A tyrosine sits in a loop of large ribosomal subunit protein eL22, beside a glutamate, offering an aromatic ring and a hydroxyl group. This protein is our target, and the binder is an antibody Fv.

Target: MGKQTVFKKGGKTQKKIALKYTINCKLPIEDNVIVLNDFENFLKQRIKVDGKAGNLGSSVTVSKDSQSVVVQSSIPFSKRYLKYLSKKYLKKQELKEYLRVVATGKNNYELRYFNIQNDEAAE

Starting binder: VH: QVQLQQSGAELVRPGTSVKVSCKASGYSFSSLIIQWIKQRPGQGLEWIGVILAGPGKTDYNANFKGKATLTADKSSSIVYMQLSSLTSDDSAVYFCARLIFYIGSILDYWGQGTTLTVSS VL: DVVMTQTPLSLPVSLGDQASISCSSSQSIDESYGNNGLHWYLQKPGQSPKLLIYKASNRASGVPDRFSGSGSGTYFTLKISRVEAEDLGVYFCSQSNVFRSTFGGGTKLEIK

Folding the sequences together gives this model.
């Protein structure tokens, strides 16, 4: 008997997910260009879980250590999504024309001032 | 064409304040980063501080904290440096210069300089 | 704070001579980031400084090839292979780190 409707959505097998991303903010913090608590709070309010912003539940945590914001997730959460939100923060702070969100490792970003080497690798 | 046009020479008395302007043209003001630099007659260059004209954020050389105040006026595209409590040691030429990053952190364009003379 | 030490303070030359100016820094200058570096400026008499060399060895636009820069870490050199009259003035090395700059004391290149 052929199955007319085979749906791959819903009932997806859940895998254990343990993601940890960092955004190094050393340069703009030391220059008094951003406040780390403000950036942390922005991410807490803007990250969407199941289409809703402002409520991370137990699935996503946003924290900080000394000069970085740390995002941990037990659900699918792309590194690119974090870059997108970080760029929105820079735009809100009127810093988009001074700072870039640069990938510095598999799970790491850094806020850098733009340079002659052109940071388009992060597109 | 990028230009930094500074206000003219100032002759002032000790104990007063002065406000030097640096008008930027040919470049987006929101992206403008300006350093101010002091040059006493026959002497080298001394960094005063920097302003990010977009957000108005500043940083200063410790020797100029309380002496210099940098501000930006988006509506006129002018950056200002105010020097307070003037003494003869403040007599110098003052430059504004644009800081860019695309070929390093360099001062690629300088204003013509403003001569300040503080005399009794 | 980074201290820039420039030698000599005065460099008398004849036209056509080779000239060499040295700059040392109290801390190593890491040019691997695009927002740090060692730069050279020339201030001709009565003028504002102008960029000559950026990031140790790169000539700015319009700078003749008789100017060359070299060095890394804490020690840097500017050379002029054949001095011309238009090269006279004061040469400054400068260290930049993001928003901050520091300058050497300057070297006056002048005719003997």

Every structure and binding outcome here is a computer prediction, not a measurement. H: and L: mark the binder's heavy and light chains, and residues without a prefix are the target's. Numbering runs sequentially along each chain. Each mutant is built from the current lead and compared with it.

The starting design has no reliable pose, so its contacts are unknown. Which better describes the mutant with H:S31F in CDR-H1 and H:Y102I in CDR-H3: a stronger predicted binder, or a weaker one? A weaker one. Both positions trade a hydroxyl for a nonpolar side chain, but no dependable pose emerges to explain the loss.

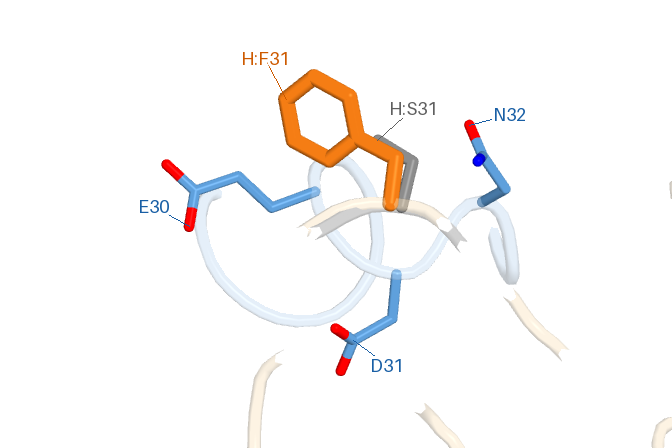
H:S31F near Glu30, Asp31 and Asn32, with the earlier binder overlaid on the mutant's pose, the old side chain gray, the new one orange and target residues blue. Here and below, any dashes link polar atoms that lie close in one sampled model; the text goes by what most predictions agree on, which may be fewer bonds.

H:G54Y in CDR-H2 and H:G104I in CDR-H3 replace glycines whose partners are unknown. Does the modelled binder become less sticky? Yes, less sticky. Bulky side chains may restrict these loops, though the placement remains too uncertain to tell.

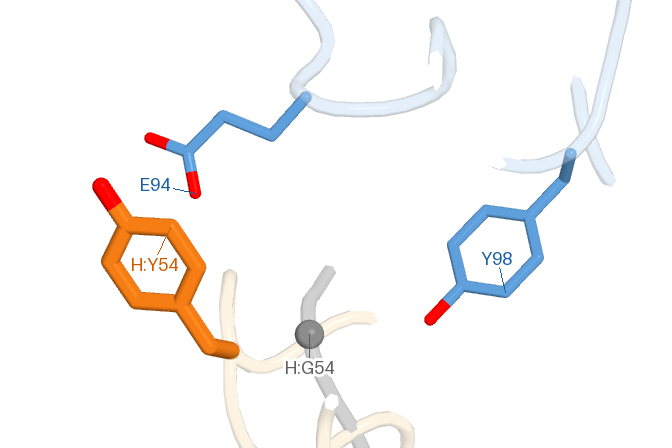
H:G54Y with target residues Glu94 and Tyr98.

H:Y102S removes a ring, and L:D30V removes a charge from CDR-L1, again with no known contacts. Is predicted binding better, or not? Not better; it is about the same. The pose stays unresolved, and the starting design remains the current lead.

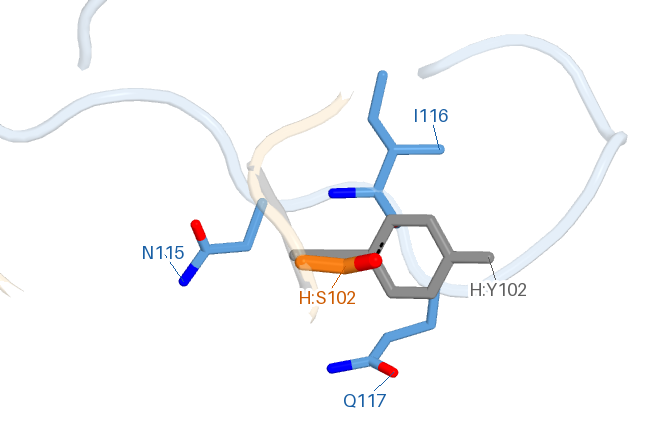
H:Y102S near Asn115, Ile116 and Gln117, with the earlier binder overlaid on the mutant's pose.

Do H:S28T in CDR-H1 and L:F99A in CDR-L3, made in the same unplaced design, leave predicted binding unchanged? No, it goes up, and this mutant becomes the current lead. A credible pose appears, with L:Ala99 against the helix residue Asp31 and H:Thr28 making no lasting contact. Removing the ring may let CDR-L3 approach the helix, although neither mutation is tested alone.

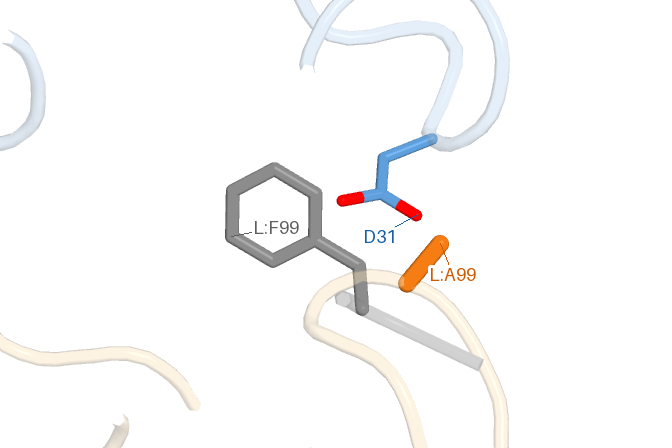
L:F99A near Asp31, with the earlier binder overlaid on the mutant's pose.

H:Phe101 rests against Tyr113, Phe114 and Asn115, while H:Ile103 has no stable partner. Is the mutant with H:F101Y and H:I103F predicted to bind more tightly than the current lead? No, the prediction is essentially unchanged, so neither mutation is kept. H:Tyr101 retains only Tyr113, and H:Phe103 finds no partner, suggesting that the other contacts are dispensable.

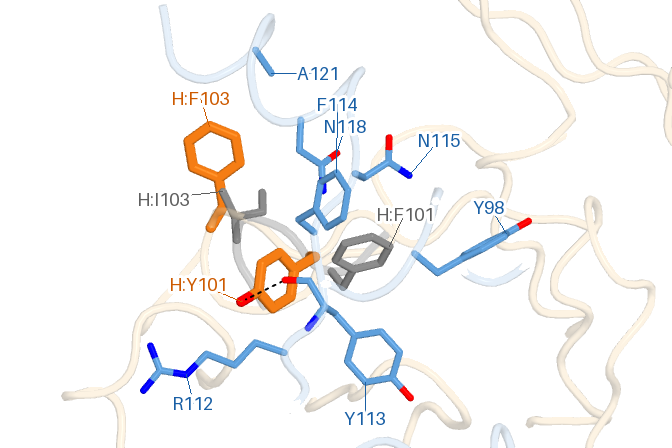
H:F101Y and H:I103F with target residues including Tyr113, Phe114 and Asn115.

H:Pro55 lies against Glu94 and the loop tyrosine, Tyr98, and H:Tyr102 against Asn115. Should we expect H:P55L with H:Y102F to keep, gain or lose binding? To lose it, by a wide margin. The mutant cannot be placed reliably. Proline's rigidity may shape CDR-H2, or the lost hydroxyl may matter.

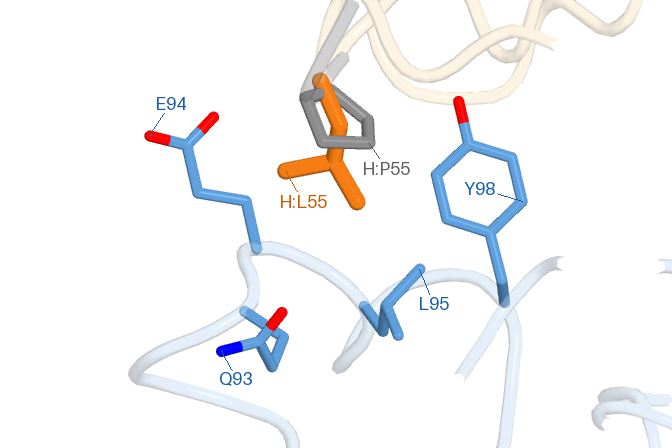
H:P55L near Glu94 and Tyr98, with the mutant overlaid on the earlier pose.

H:Ser31 grazes Glu97 and Tyr98, and the backbone of H:Gly54 hydrogen-bonds to Tyr98. Do H:S31D and H:G54M make a stronger predicted binder, or a weaker one? A much weaker one, without a trustworthy pose. Repulsion between the new aspartate and Glu97 is plausible, but this pair cannot separate the two effects.

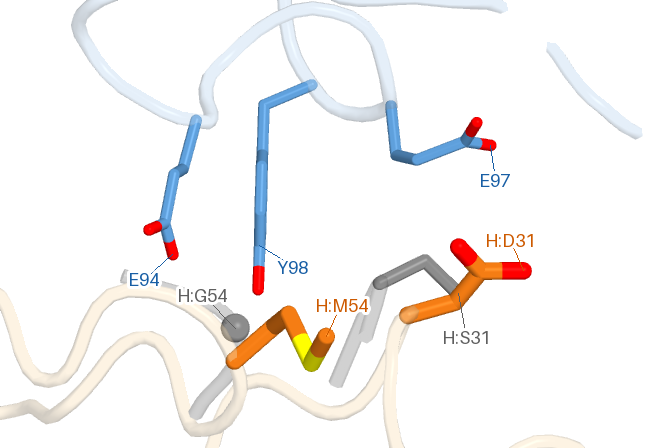
H:S31D and H:G54M near Glu94, Glu97 and Tyr98, with the mutant overlaid on the earlier pose.

H:Lys57 leans on Leu95, and H:Phe101 on the stretch from Tyr113 to Asn115. With H:K57F and H:F101V, does the modelled binder become less sticky? No, about equally sticky, and the current lead stays. H:Phe57 meets Asn32 and Val33 instead, while H:Val101 still reaches Tyr113, so that contact apparently needs no ring.

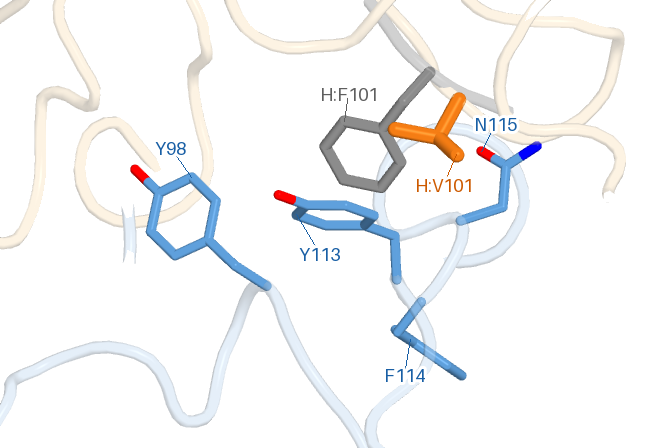
H:F101V with Tyr98, Tyr113, Phe114 and Asn115.

H:P55Q replaces the proline against Glu94 and Tyr98, and L:A99R the alanine against Asp31. Is predicted binding better, or not? It is far worse, and the pose becomes uncertain. Arginine could in principle pair with Asp31, but may be too large here, as phenylalanine may have been. Losing the proline is an equally reasonable explanation.

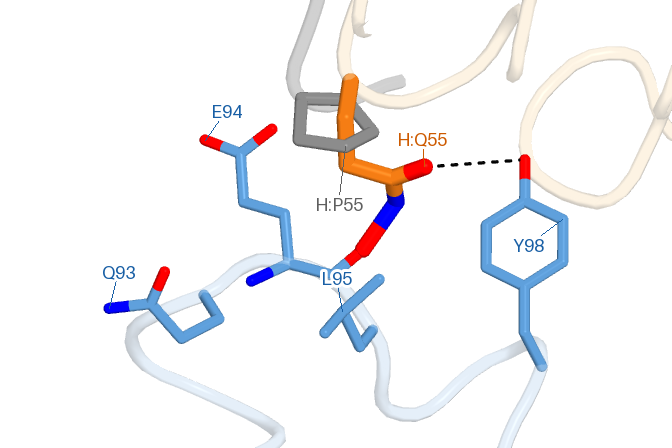
H:P55Q with Gln93, Glu94, Leu95 and Tyr98.

H:Ser30 hydrogen-bonds to Tyr98 through its backbone, and H:Ile103 still lacks a partner. Do H:S30T and H:I103E leave predicted binding unchanged? No, it rises, and both join the current lead. H:Thr30 keeps the backbone bond, H:Glu103 makes no lasting contact, and H:Lys57 now also touches Val33. The mutated residues' own contacts do not explain the gain.

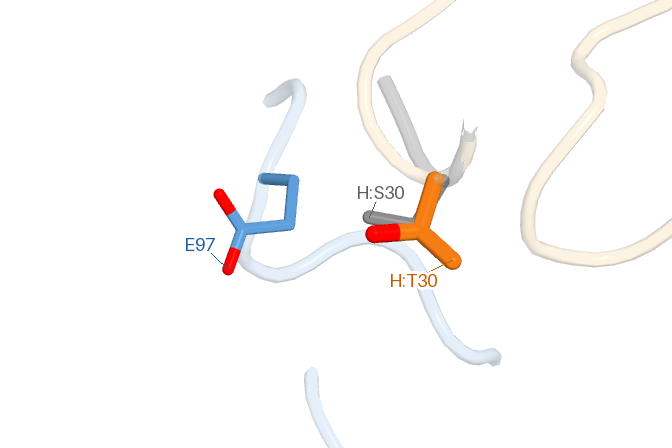
H:S30T with target residue Glu97.

H:Arg98 has no regular contact with the target, whereas L:Val98 sits against Tyr113. Is the mutant with H:R98K and L:V98M predicted to bind more tightly? No, far more weakly, and it has no settled pose. Methionine may fit poorly where the compact valine sits, or the arginine may support CDR-H3 from within.

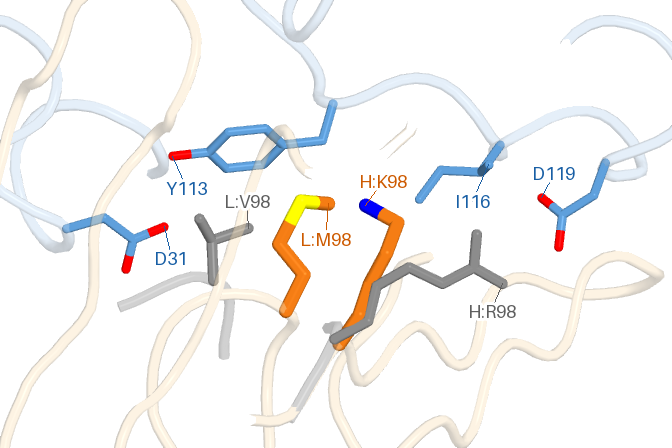
L:V98M and H:R98K with Asp31, Tyr113, Ile116 and Asp119, the mutant overlaid on the earlier pose.

H:Gly54 offers Tyr98 only a backbone hydrogen bond, and L:Asn97 just brushes Asp31. Is the mutant with H:G54M and L:N97T expected to keep, gain or lose binding? To gain it, and it becomes the current lead. The pose shifts: H:Met54 keeps the bond and also presses against Tyr98, while L:Thr97 hydrogen-bonds to Asp31. Elsewhere, H:Ser31 settles against Glu97 and the L:Ala99 backbone bonds to Asp31. Either mutation could drive the gain, and methionine's acceptance here points toward H:S31D as the earlier problem.

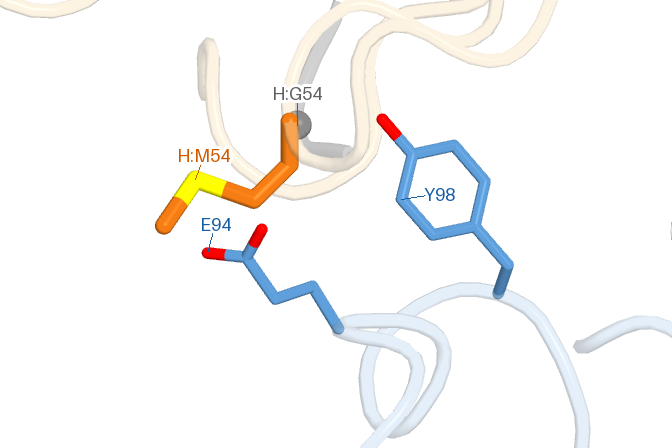
H:G54M with target residues Glu94 and Tyr98.

L:Tyr33 lies against the strand residue Arg112, and L:Ser101 has no stable partner. Do L:Y33R and L:S101T give a stronger predicted binder, or a weaker one? Neither, and they are not kept. L:Arg33 touches Leu27 and forms a salt bridge with Glu110, while L:Thr101 stays unengaged. H:Phe101 gains contact with Phe114, but L:Ala99 loses its bond to Asp31, so the changes may cancel.

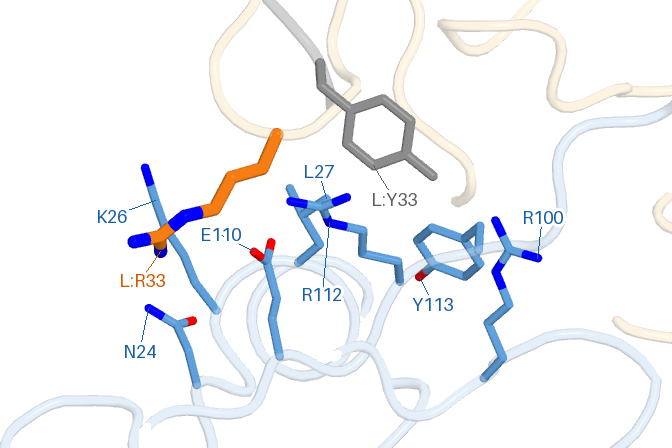
L:Y33R with target residues including Leu27, Glu110 and Arg112.

H:Ser31 touches Glu97, and the H:Ala53 backbone bonds to Tyr98. With H:S31N and H:A53M, does the modelled binder become less sticky? No, it is about as sticky, and the current lead stands. H:Asn31 touches both Glu97 and Tyr98, and its tolerance fits the idea that aspartate's charge is unwelcome. H:Met53 keeps the backbone bond and adds no contact.

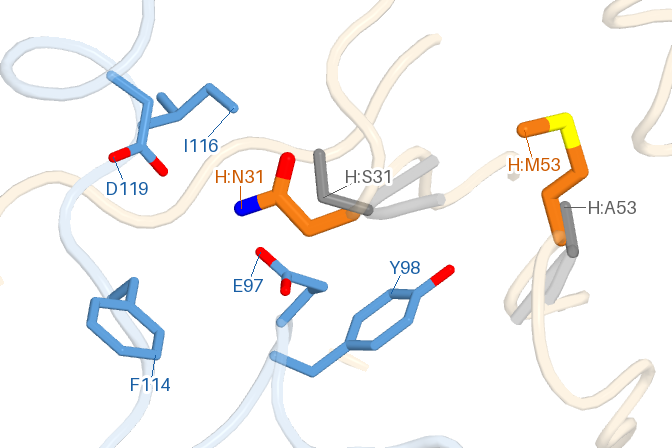
H:S31N and H:A53M with target residues including Glu97 and Tyr98.

H:Ile100 nestles against Ile116, and L:Asn35 skims Leu27. Is predicted binding better after H:I100R and L:N35Y, or not? It is far worse. H:Arg100 still meets Ile116 and L:Tyr35 rests on Leu27, so the contacts alone do not explain it. A charge beside nonpolar Ile116 could be costly, as could crowding by the new ring.

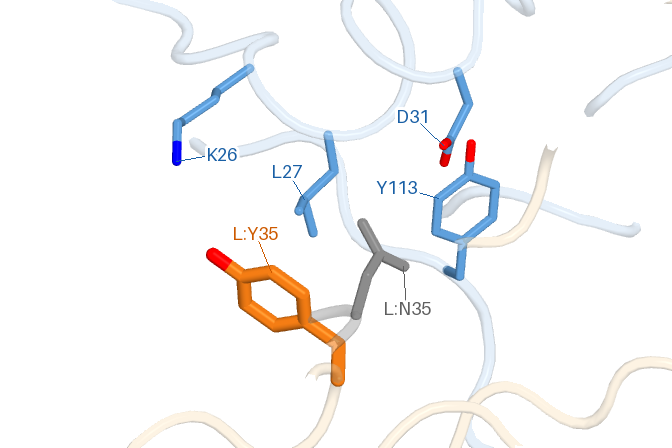
L:N35Y with Lys26, Leu27, Asp31 and Tyr113.

H:Gly26 makes no lasting contact, while H:Lys57 touches Val33 and Leu95 and hydrogen-bonds to Gln93. Do H:G26L and H:K57R leave predicted binding unchanged? Yes, essentially, and neither is kept. H:Leu26 remains unengaged. H:Arg57 retains Val33 and Gln93 and swaps the Leu95 contact for a bond to the Val33 backbone, apparently an even trade.

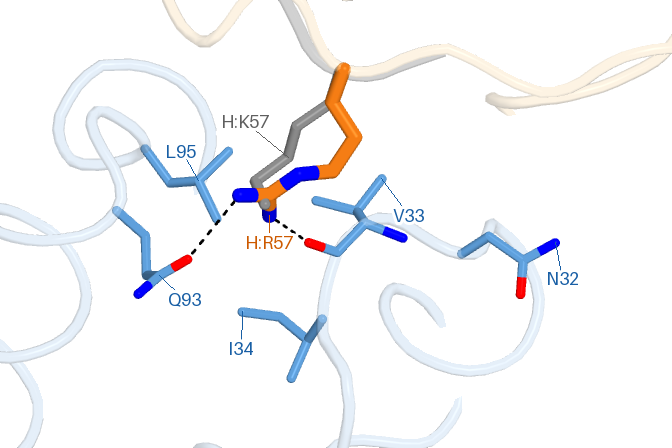
H:K57R with target residues including Val33, Gln93 and Leu95.

The best design carries H:S28T, H:S30T, H:G54M, H:I103E, L:N97T and L:F99A. Its predicted binding is far better than that of the start, with moderate confidence in the modelled interface.

Final binder: VH: QVQLQQSGAELVRPGTSVKVSCKASGYTFTSLIIQWIKQRPGQGLEWIGVILAMPGKTDYNANFKGKATLTADKSSSIVYMQLSSLTSDDSAVYFCARLIFYEGSILDYWGQGTTLTVSS VL: DVVMTQTPLSLPVSLGDQASISCSSSQSIDESYGNNGLHWYLQKPGQSPKLLIYKASNRASGVPDRFSGSGSGTYFTLKISRVEAEDLGVYFCSQSTVARSTFGGGTKLEIK

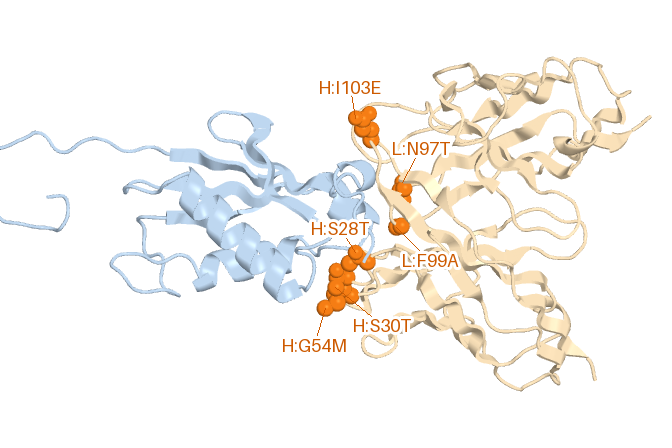
The whole final complex, with the target pale blue, the binder pale orange and side chains that differ from the start as orange spheres.

The predictions favor a binder that surrounds Tyr98. The backbones of H:Thr30, H:Leu32, H:Ala53 and H:Met54 hydrogen-bond to it, while nonpolar H:Ile33, H:Leu52, H:Met54 and H:Pro55 lie against it. Polar side chains line the edge: H:Lys57 bonds to Gln93, H:Asp59 bonds to Asn32, and the framework residue H:Lys74 forms a salt bridge with Glu94.

At Asp31, they favor a compact CDR-L3, with a hydrogen-bonding L:Thr97, a short nonpolar L:Val98 and a small L:Ala99. Along Tyr113 to Ile116, they favor nonpolar side chains such as H:Ile100 and H:Phe101, though the latter position appears tolerant, as does that of H:Lys57.

They argue against an acid facing Glu97, a charge against Ile116, bulk at L:Asn35, L:Val98 or L:Ala99, and replacing H:Pro55 or H:Arg98. Each of these cautions is an inference from mutations made in pairs.